# A nanobody against a DUF306 domain

A tyrosine on a loop, flanked by a lysine and a tryptophan in the sequence, marked this site on a DUF306 domain-containing protein from Bacteroidota. The starting binder was a 112-residue nanobody that rested its CDR2 loop against that tyrosine.

Target sequence: MKKYISLGIVSLLLFSCSAAKKNASAANQLQEKYWKLIEIRGQKVTSENYFKEPHLVLKAKENRIIGNSGCNSFSGTYELQDKTNRIAIYQLAVTRMACIKPTVEEAFLKVLETADNYTVKNDTLQLNKARMAPMAKFVAVYLK

Starting nanobody: EVQLVESGGGLVQAGGSLRLSCVASGIIDDSDVLAWYRQPPGNERDWVATIFKGYGYYADSVKGRFTVSRDNAKNTLYLQMNSLEPEDTATYYCWDEDRNIWGQGTLVTVSS

Predicted structure:
């Protein structure tokens, strides 16, 4: 049975689950958090810059990214490489609501489209392109 | 198809309170991002509040007056609205960000 390789894979998966718990990684610092956008292209984000609070969530299930650009909702897929702090976001789909005032939407969506690495520290996330200045900064929000 | 059904809207005097409910026809859990929006008469739909993993996020206009919560066992999202003002008059909608699904809305009218 080609599923005999599955027995080896199952054993490896069991070890991976244990290793994931022991090796709580940058992915655990990133996933399943409400990342509120606080800075875009070096400018602070305020309520004057959006209709809906701009944010993203990196879902652990199915590697989905969801959020709001400040106007429209978006979803897509992401990949993380913990050891190199790489991130890639692709298959980004955005709703098409008309927004009557300027928002951070265009800049935020462009950051999602172009980011290739991240920095995470003390519940602060930065999305970067190459070794340039951070394109966007987020904070994880835990308010009740 | 998953559906969201709002209820609890009605007529209330300024200073009063209402609790809105949004029942999902499918299972929801803490990882789902759920929200309340409102559409005042003749205006655009405005974000009110979002809940994620028991954390509430609020528009400035409702902070301290409104509280969002959920009961996953009942597949229900709540909005507790206190100290209501005439400017809170709107149709209130439930939104599931994960599934991109809107409810049909419940009308809240706050009289002075």
């Amino acid at each position: 049975m080609k599923k005999y390789i599955s027995l080896g894979i199952v054993s490896l998966l069991l070890f991976s689950c244990s290793a994931a718990k022991k090796n709580a990684s940058a992915a655990n610092q990133l996933q399943e958090k409400y990342w509120k956008l606080i800075e875009i292209r070096g400018q602070k984000v305020t309520s004057e810059n959006y209709f809906k609070e701009p944010h993203l969530v990196l879902k652990a299930k199915e590697n989905r990214i969801i959020g709001n650009s400040g106007c429209n909702s978006f979803s897509g897929t992401y990949e993380l490489q913990d050891k190199t702090n790489r991130i890639a976001i692709y298959q980004l789909a955005v709703t098409r609501m008309a927004c009557i005032k300027p928002t951070v939407e265009e800049a935020f969506l462009k950051v999602l489209e172009t980011a290739d690495n991240y920095t995470v520290k003390n519940d602060t996330l930065q999305l970067n392109k190459a070794r340039m200045a951070p394109m966007a900064k987020f904070v994880a929000v835990y308010l009740k | 198809e998953v559906q969201l059904v709002e209820s609890g809207g009605g007529l209330v005097q300024a200073g009063g309170s209402l609790r809105l409910s949004c029942v999902a026809s499918g299972i929801i859990d803490d990882s789902d991002v759920l929200a309340w929006y409102r559409q005042p008469p003749g205006n655009e739909r405005d974000w009110v509040a979002t809940i994620f993993k028991g954390y509430g996020y609020y528009a400035d206009s409702v902070k301290g007056r409104f509280t969002v919560s959920r009961d996953n066992a009942k597949n229900t999202l709540y909005l507790q609205m206190n100290s209501l003002e005439p400017e809170d008059t709107a149709t209130y909608y439930c939104w599931d960000e994960d599934r991109n699904i809107w409810g049909q809305g419940t009308l809240v009218t706050v009289s002075s």

All structures and shifts in binding described here came from computation, not experiment. Each design was made from, and compared with, the best one so far, called the template. Numbering runs sequentially along each chain rather than by an antibody scheme, and residues belong to the nanobody unless marked as the target's.

## CDR2 and CDR3 across the site

The first design had lysine in place of Tyr55, which packed on target Tyr142 and Leu143, and serine in place of Asp98, which formed a salt bridge with target Lys59 and a backbone hydrogen bond to target Arg64. It was predicted to bind far worse, and the starting sequence remained the template. No reliable pose emerged, so there were no new contacts to show which change was responsible.

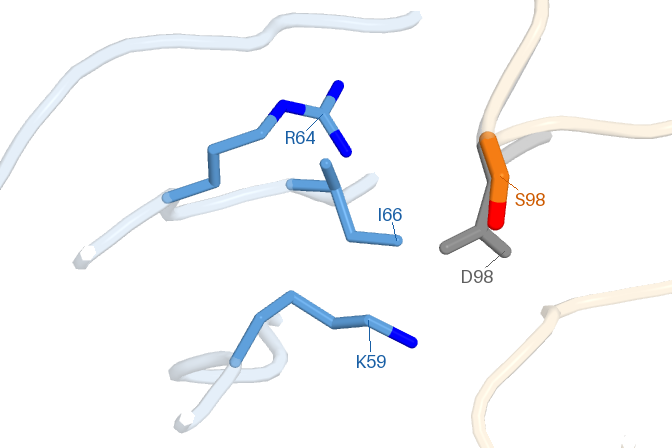
Serine in place of Asp98, overlaid on the template's pose near target Lys59, Arg64 and Ile66, with the old side chain gray, the new one orange and the target's residues blue. Throughout, dashed lines are the polar contacts of just the one model drawn; the text follows the consensus of the predictions, so the two can differ.

Next came isoleucine in place of Thr50, which only grazed target Tyr34, and glutamate in place of Tyr57, which packed on target Tyr34 and Val141 and hydrogen-bonded to the latter's backbone. This design was predicted to bind worse and was dropped. Ile50 packed on target Tyr34, and Tyr55 traded target Leu143 for Val141. Glu57, however, lay against target Glu53, and repulsion between these acids probably outweighed any gain in packing.

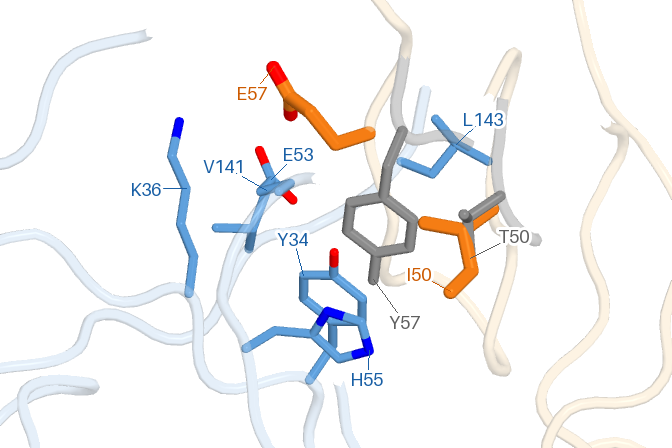
Glutamate in place of Tyr57 and isoleucine in place of Thr50, with target Tyr34, Glu53 and Val141.

Another design put histidine in place of both Phe52 and Glu97. Phe52 had nestled against target Glu32, Lys33, Tyr34 and Val57, while Glu97 hydrogen-bonded to target His55 and the backbone of target Gly67. Much worse binding was predicted, with no dependable pose. Histidine is more polar than phenylalanine and lacks glutamate's negative charge, so either contact could have suffered.

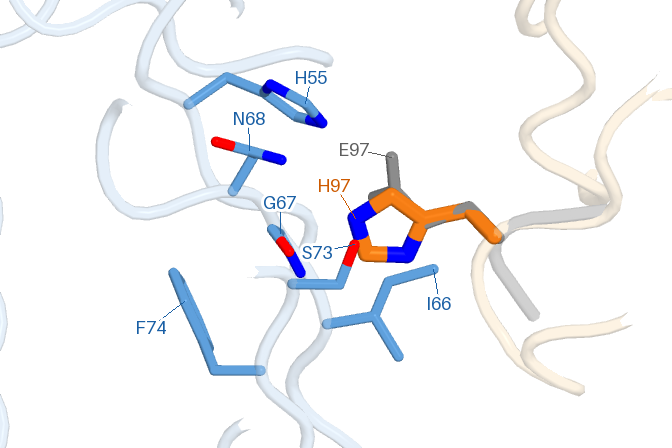
Histidine in place of Glu97, overlaid on the template's pose near target His55, Ile66 and Gly67.

Glutamate in place of Asp32, tryptophan in place of Phe52 and histidine in place of Tyr57 were then tried together. Asp32 had only brushed target Lys59, whereas both rings packed on target Tyr34. The combination was predicted to bind far worse and could not be placed with confidence. Tryptophan may have been too bulky for the space around Phe52, though its effect was not isolated.

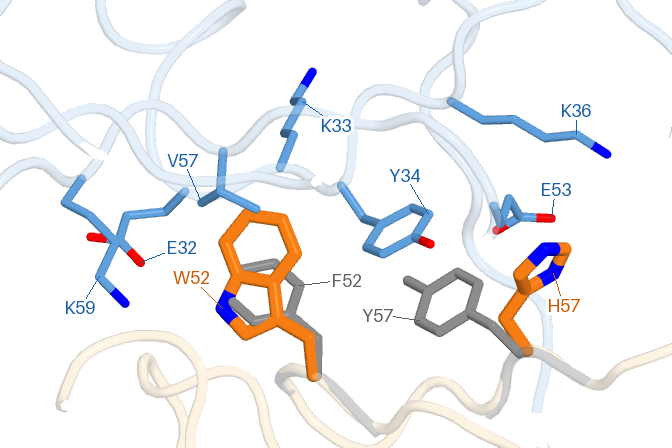
Tryptophan in place of Phe52 and histidine in place of Tyr57, overlaid on the template's pose near target Lys33, Tyr34 and Val57.

## CDR1, CDR2 and the target's C-terminal end

One design used serine in place of both Ala35, which had no steady contact, and Tyr55, which lay on target Tyr142 and Leu143. It was predicted to bind better and became the template. Ser35 hydrogen-bonded to target Lys52, and Ser55 still packed on target Tyr142 while hydrogen-bonding to the backbone of target Leu143. Elsewhere, Ser31 and Tyr37 gained hydrogen bonds to target Glu32 and Lys52 respectively, and Trp95 packed on target Ser73. Small hydroxyl side chains probably helped by adding polar contacts without crowding, but neither serine could be credited alone.

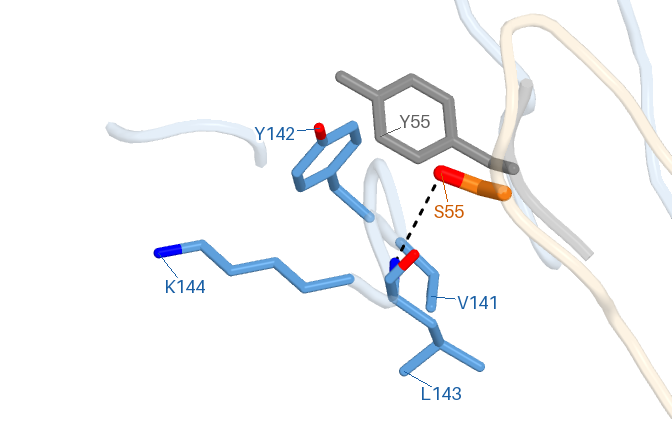
Serine in place of Tyr55, with target Val141, Tyr142, Leu143 and Lys144.

## Around target Tyr34 and His55

The new template received tyrosine in place of Phe52, still seated among target Glu32, Lys33, Tyr34 and Val57, and arginine in place of Lys53, which hydrogen-bonded to the backbone of target Glu32. Although both changes were conservative, the design was predicted to bind far worse and was set aside. It had no trustworthy pose. One possibility was that the ring's added hydroxyl found neither room nor a partner.

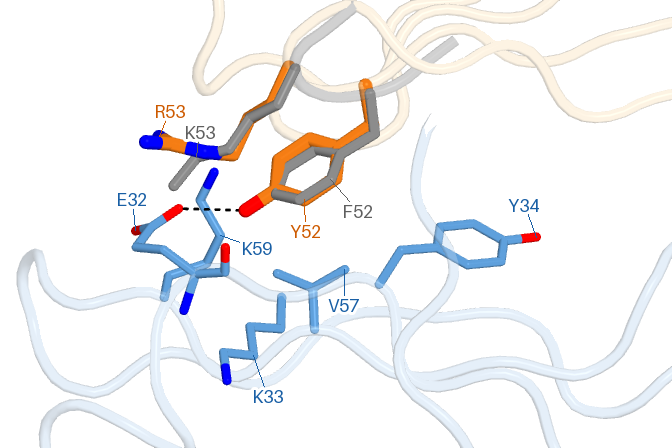
Tyrosine in place of Phe52 and arginine in place of Lys53, with target Glu32, Lys33, Tyr34 and Val57.

Leucine in place of Phe52 and proline in place of Lys53 altered the same contacts, this time alongside arginine in place of Glu97. In this template Glu97 formed a salt bridge with target Lys52, besides its bonds to target His55 and Gly67 and packing on target Ile66. The prediction was for far worse binding, without a settled pose. A positive charge beside target Lys52 was a plausible cause, as were the lost ring and a loop constrained by proline.

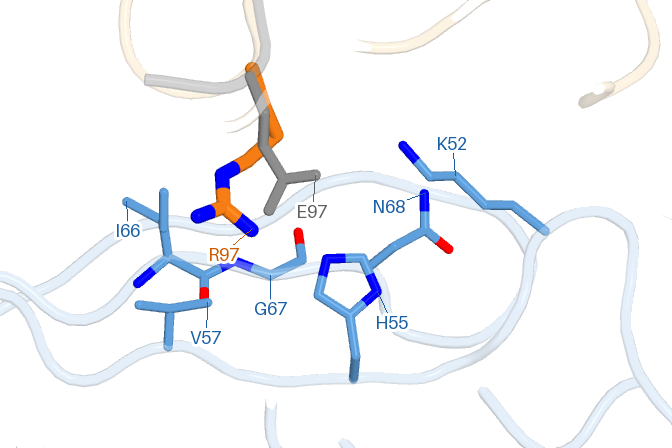
Arginine in place of Glu97, overlaid on the template's pose near target Lys52, His55 and Gly67.

Valine in place of Phe52, the ring against target Tyr34, was paired with glutamate in place of Gly56, which scarcely reached target Leu143. This pair was also predicted to bind far worse, and no convincing complex formed. Valine probably left the ring's space underfilled, and the loop may have needed glycine's flexibility.

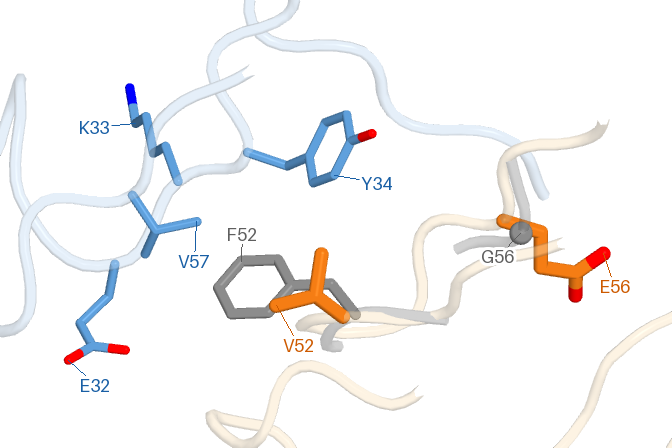
Valine in place of Phe52 and glutamate in place of Gly56, overlaid on the template's pose near target Lys33, Tyr34 and Val57.

A further design combined proline in place of Val33, which packed on target Ile66, with tyrosine in place of Phe52 beside target Tyr34. Predicted binding was much worse, and the pose was uncertain. Proline removes a backbone hydrogen-bond donor and could have distorted CDR1, but the tyrosine was again a suspect.

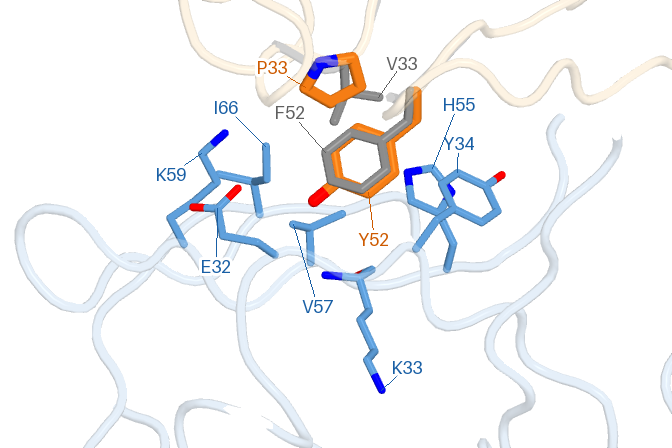
Tyrosine in place of Phe52 and proline in place of Val33, overlaid on the template's pose near target Tyr34, Val57 and Ile66.

Tyrosine in place of Phe52 was also tried with asparagine in place of Lys53, changing both residues that touched target Glu32. The design was predicted to bind far worse and lacked a reliable pose. Tyr52 had now fared poorly with three different partners, which suggested, without proving, that its hydroxyl did not suit this spot.

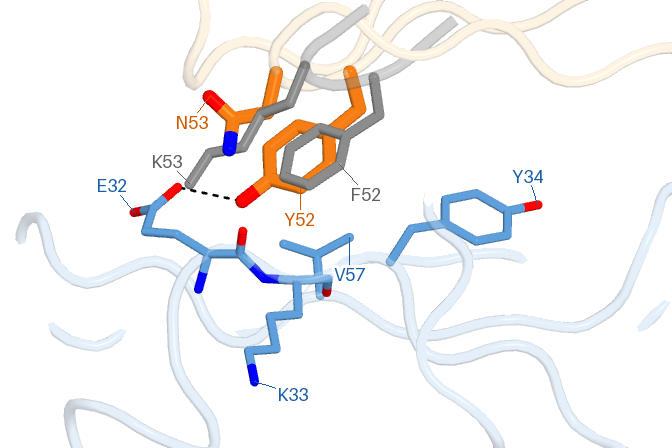
Tyrosine in place of Phe52 and asparagine in place of Lys53, with target Glu32, Lys33, Tyr34 and Val57.

The next design had lysine in place of Gly56, on the fringe of target Leu143, and tyrosine in place of Glu97, the partner of target Lys52, His55 and Gly67. Far worse binding was predicted, so the template stood. With no firm pose the cause was unclear, although a bulky neutral ring seemed a poor substitute for a carboxylate in that polar setting.

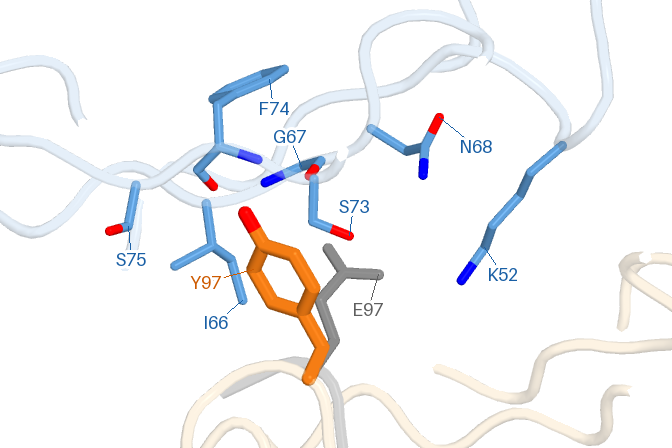
Tyrosine in place of Glu97, overlaid on the template's pose near target Lys52, Ile66 and Gly67.

## Target Lys59, Tyr142 and the CDR3 edge

Lysine in place of Tyr57 came with glycine in place of Asp98 and glutamine in place of Asn100. Tyr57 had packed on target Tyr34 and Val141, Asp98 had paired with target Lys59, and Asn100 had just skimmed target Thr95. The design was predicted to bind far better and took over as the template, keeping both earlier serines.

Its pose shifted. Lys57 packed on target Tyr142, and Gly98 retained the backbone hydrogen bond to target Arg64. Gln100 packed on target Thr95 and hydrogen-bonded to the backbones of target Ser73 and Ala93. Asp29 and Asp32 now formed salt bridges with target Lys59, and Val33 reached target Tyr34. Ser31 lost its backbone bond to target Lys59, and Ser35 and Tyr37 lost their hydrogen bonds to target Lys52. Glutamine's longer reach and the handover of target Lys59 to CDR1 probably contributed, though the three changes could not be separated.

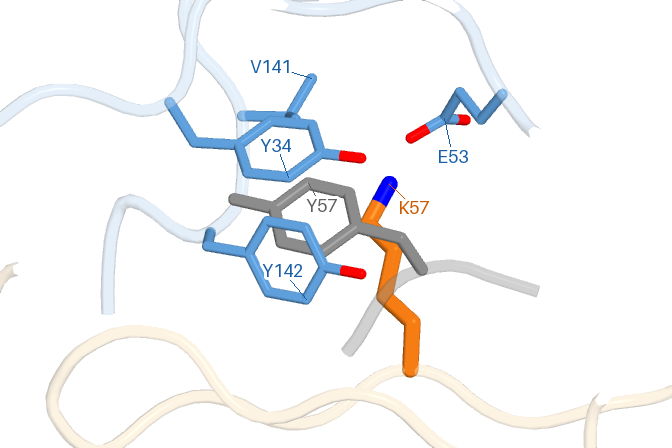
Lysine in place of Tyr57, with target Tyr34, Glu53, Val141 and Tyr142.

This template was given arginine in place of Ser31, asparagine in place of Asp32 and leucine in place of Ser55. The first two positions had held target Lys59, by a hydrogen bond and a salt bridge, and Ser55 packed on target Tyr142 and Lys144. The result was predicted to bind far worse and was not kept. No secure pose was found, but removing an acid and adding a base beside target Lys59 likely spoiled the charge match.

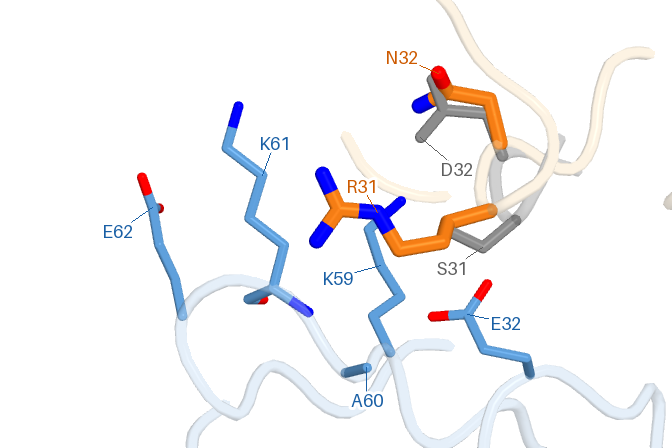
Arginine in place of Ser31 and asparagine in place of Asp32, overlaid on the template's pose near target Glu32 and Lys59.

Another design carried serine in place of Thr50, aspartate in place of Glu97 and tyrosine in place of Arg99. Thr50 had packed on target Tyr142, Glu97 had lain on target His55 and Gly67, and Arg99 had hardly met target Arg64. It was predicted to bind much worse. In a different pose, Asp97 formed a salt bridge with target Lys52 and hydrogen bonds to target Asn68 and Ser73, while Ser50 grazed target Met97 and Tyr99 made no lasting contact. The shorter acid may have been unable to reach target His55 from the template's position.

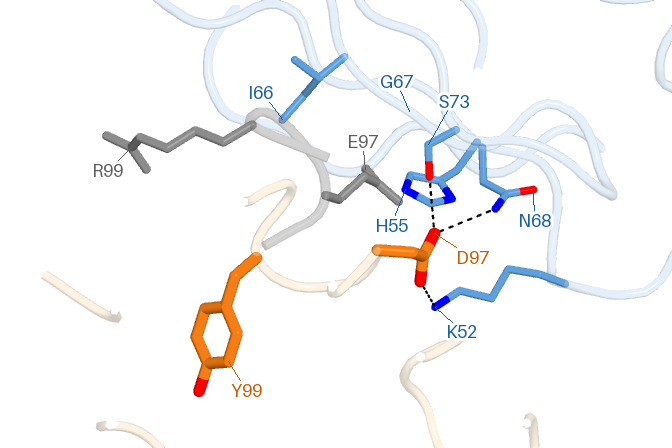
Aspartate in place of Glu97 and tyrosine in place of Arg99, with target Lys52, His55, Asn68 and Ser73.

Glutamine in place of Lys53, which packed on target Glu32 and bonded to its backbone, was combined with leucine in place of Gly56, which lightly touched target Tyr142. Binding was predicted to be far worse. Gln53 kept the hydrogen bond but not the packing, and Leu56 found no steady partner. The pose shifted, breaking the salt bridges from Asp29 and Asp32 to target Lys59 and parting Val33 from target Tyr34. Changes in CDR2 thus appeared to cost contacts in CDR1.

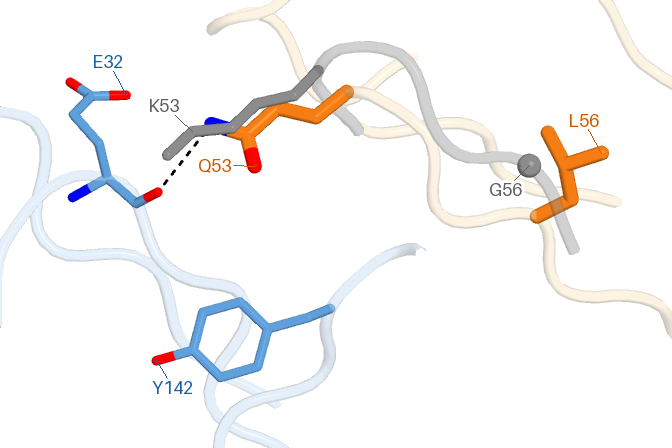
Glutamine in place of Lys53 and leucine in place of Gly56, with target Glu32 and Tyr142.

Tryptophan in place of Asp29, a salt-bridge partner of target Lys59, was tried with leucine in place of Phe52, which now touched target Tyr142 as well as its earlier neighbors. This design was predicted to bind far worse and gave no credible pose. Losing the charge pair, the flat ring or both probably accounted for it.

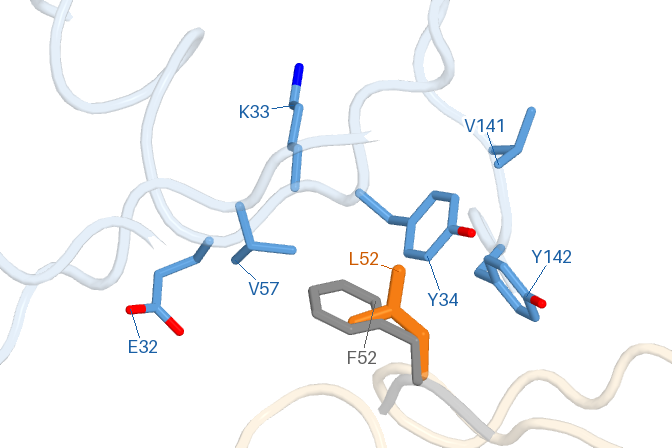
Leucine in place of Phe52, overlaid on the template's pose near target Tyr34, Val57 and Tyr142.

## What the target wants from a binder

The best design carried Ser35, Ser55, Lys57, Gly98 and Gln100. It was predicted to bind far better than the start, with a confidently modelled interface.

Final nanobody: EVQLVESGGGLVQAGGSLRLSCVASGIIDDSDVLSWYRQPPGNERDWVATIFKGSGKYADSVKGRFTVSRDNAKNTLYLQMNSLEPEDTATYYCWDEGRQIWGQGTLVTVSS

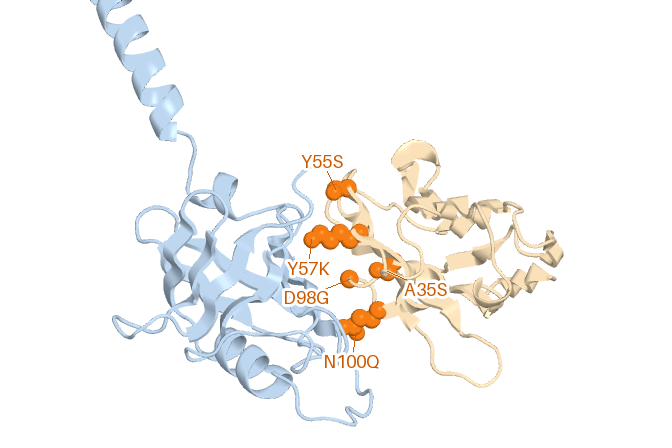
The whole final complex, with the target pale blue, the nanobody pale orange and the side chains that differ from the start as orange spheres.

The predictions favored phenylalanine at position 52, against target Tyr34 and Val57, and glutamate at 97, reaching target His55. Every design that replaced either was predicted to bind far worse, although each also carried other changes. The same held for Lys53, beside target Glu32, and Gly56.

Around that core, they favored aspartates at 29 and 32 and serine at 31 for target Lys59, with valine at 33 on target Tyr34 and Ile66. Thr50, a small polar residue at 55 and lysine at 57 suited target Tyr142. In CDR3, glycine sufficed at 98, where the contact came from the backbone, and glutamine at 100 was long enough to bond to the target's main chain.

The modelled outcomes argued against an acid at 57 near target Glu53, a base at 31 near target Lys59, and even close substitutes at 52 and 97, such as tyrosine and aspartate.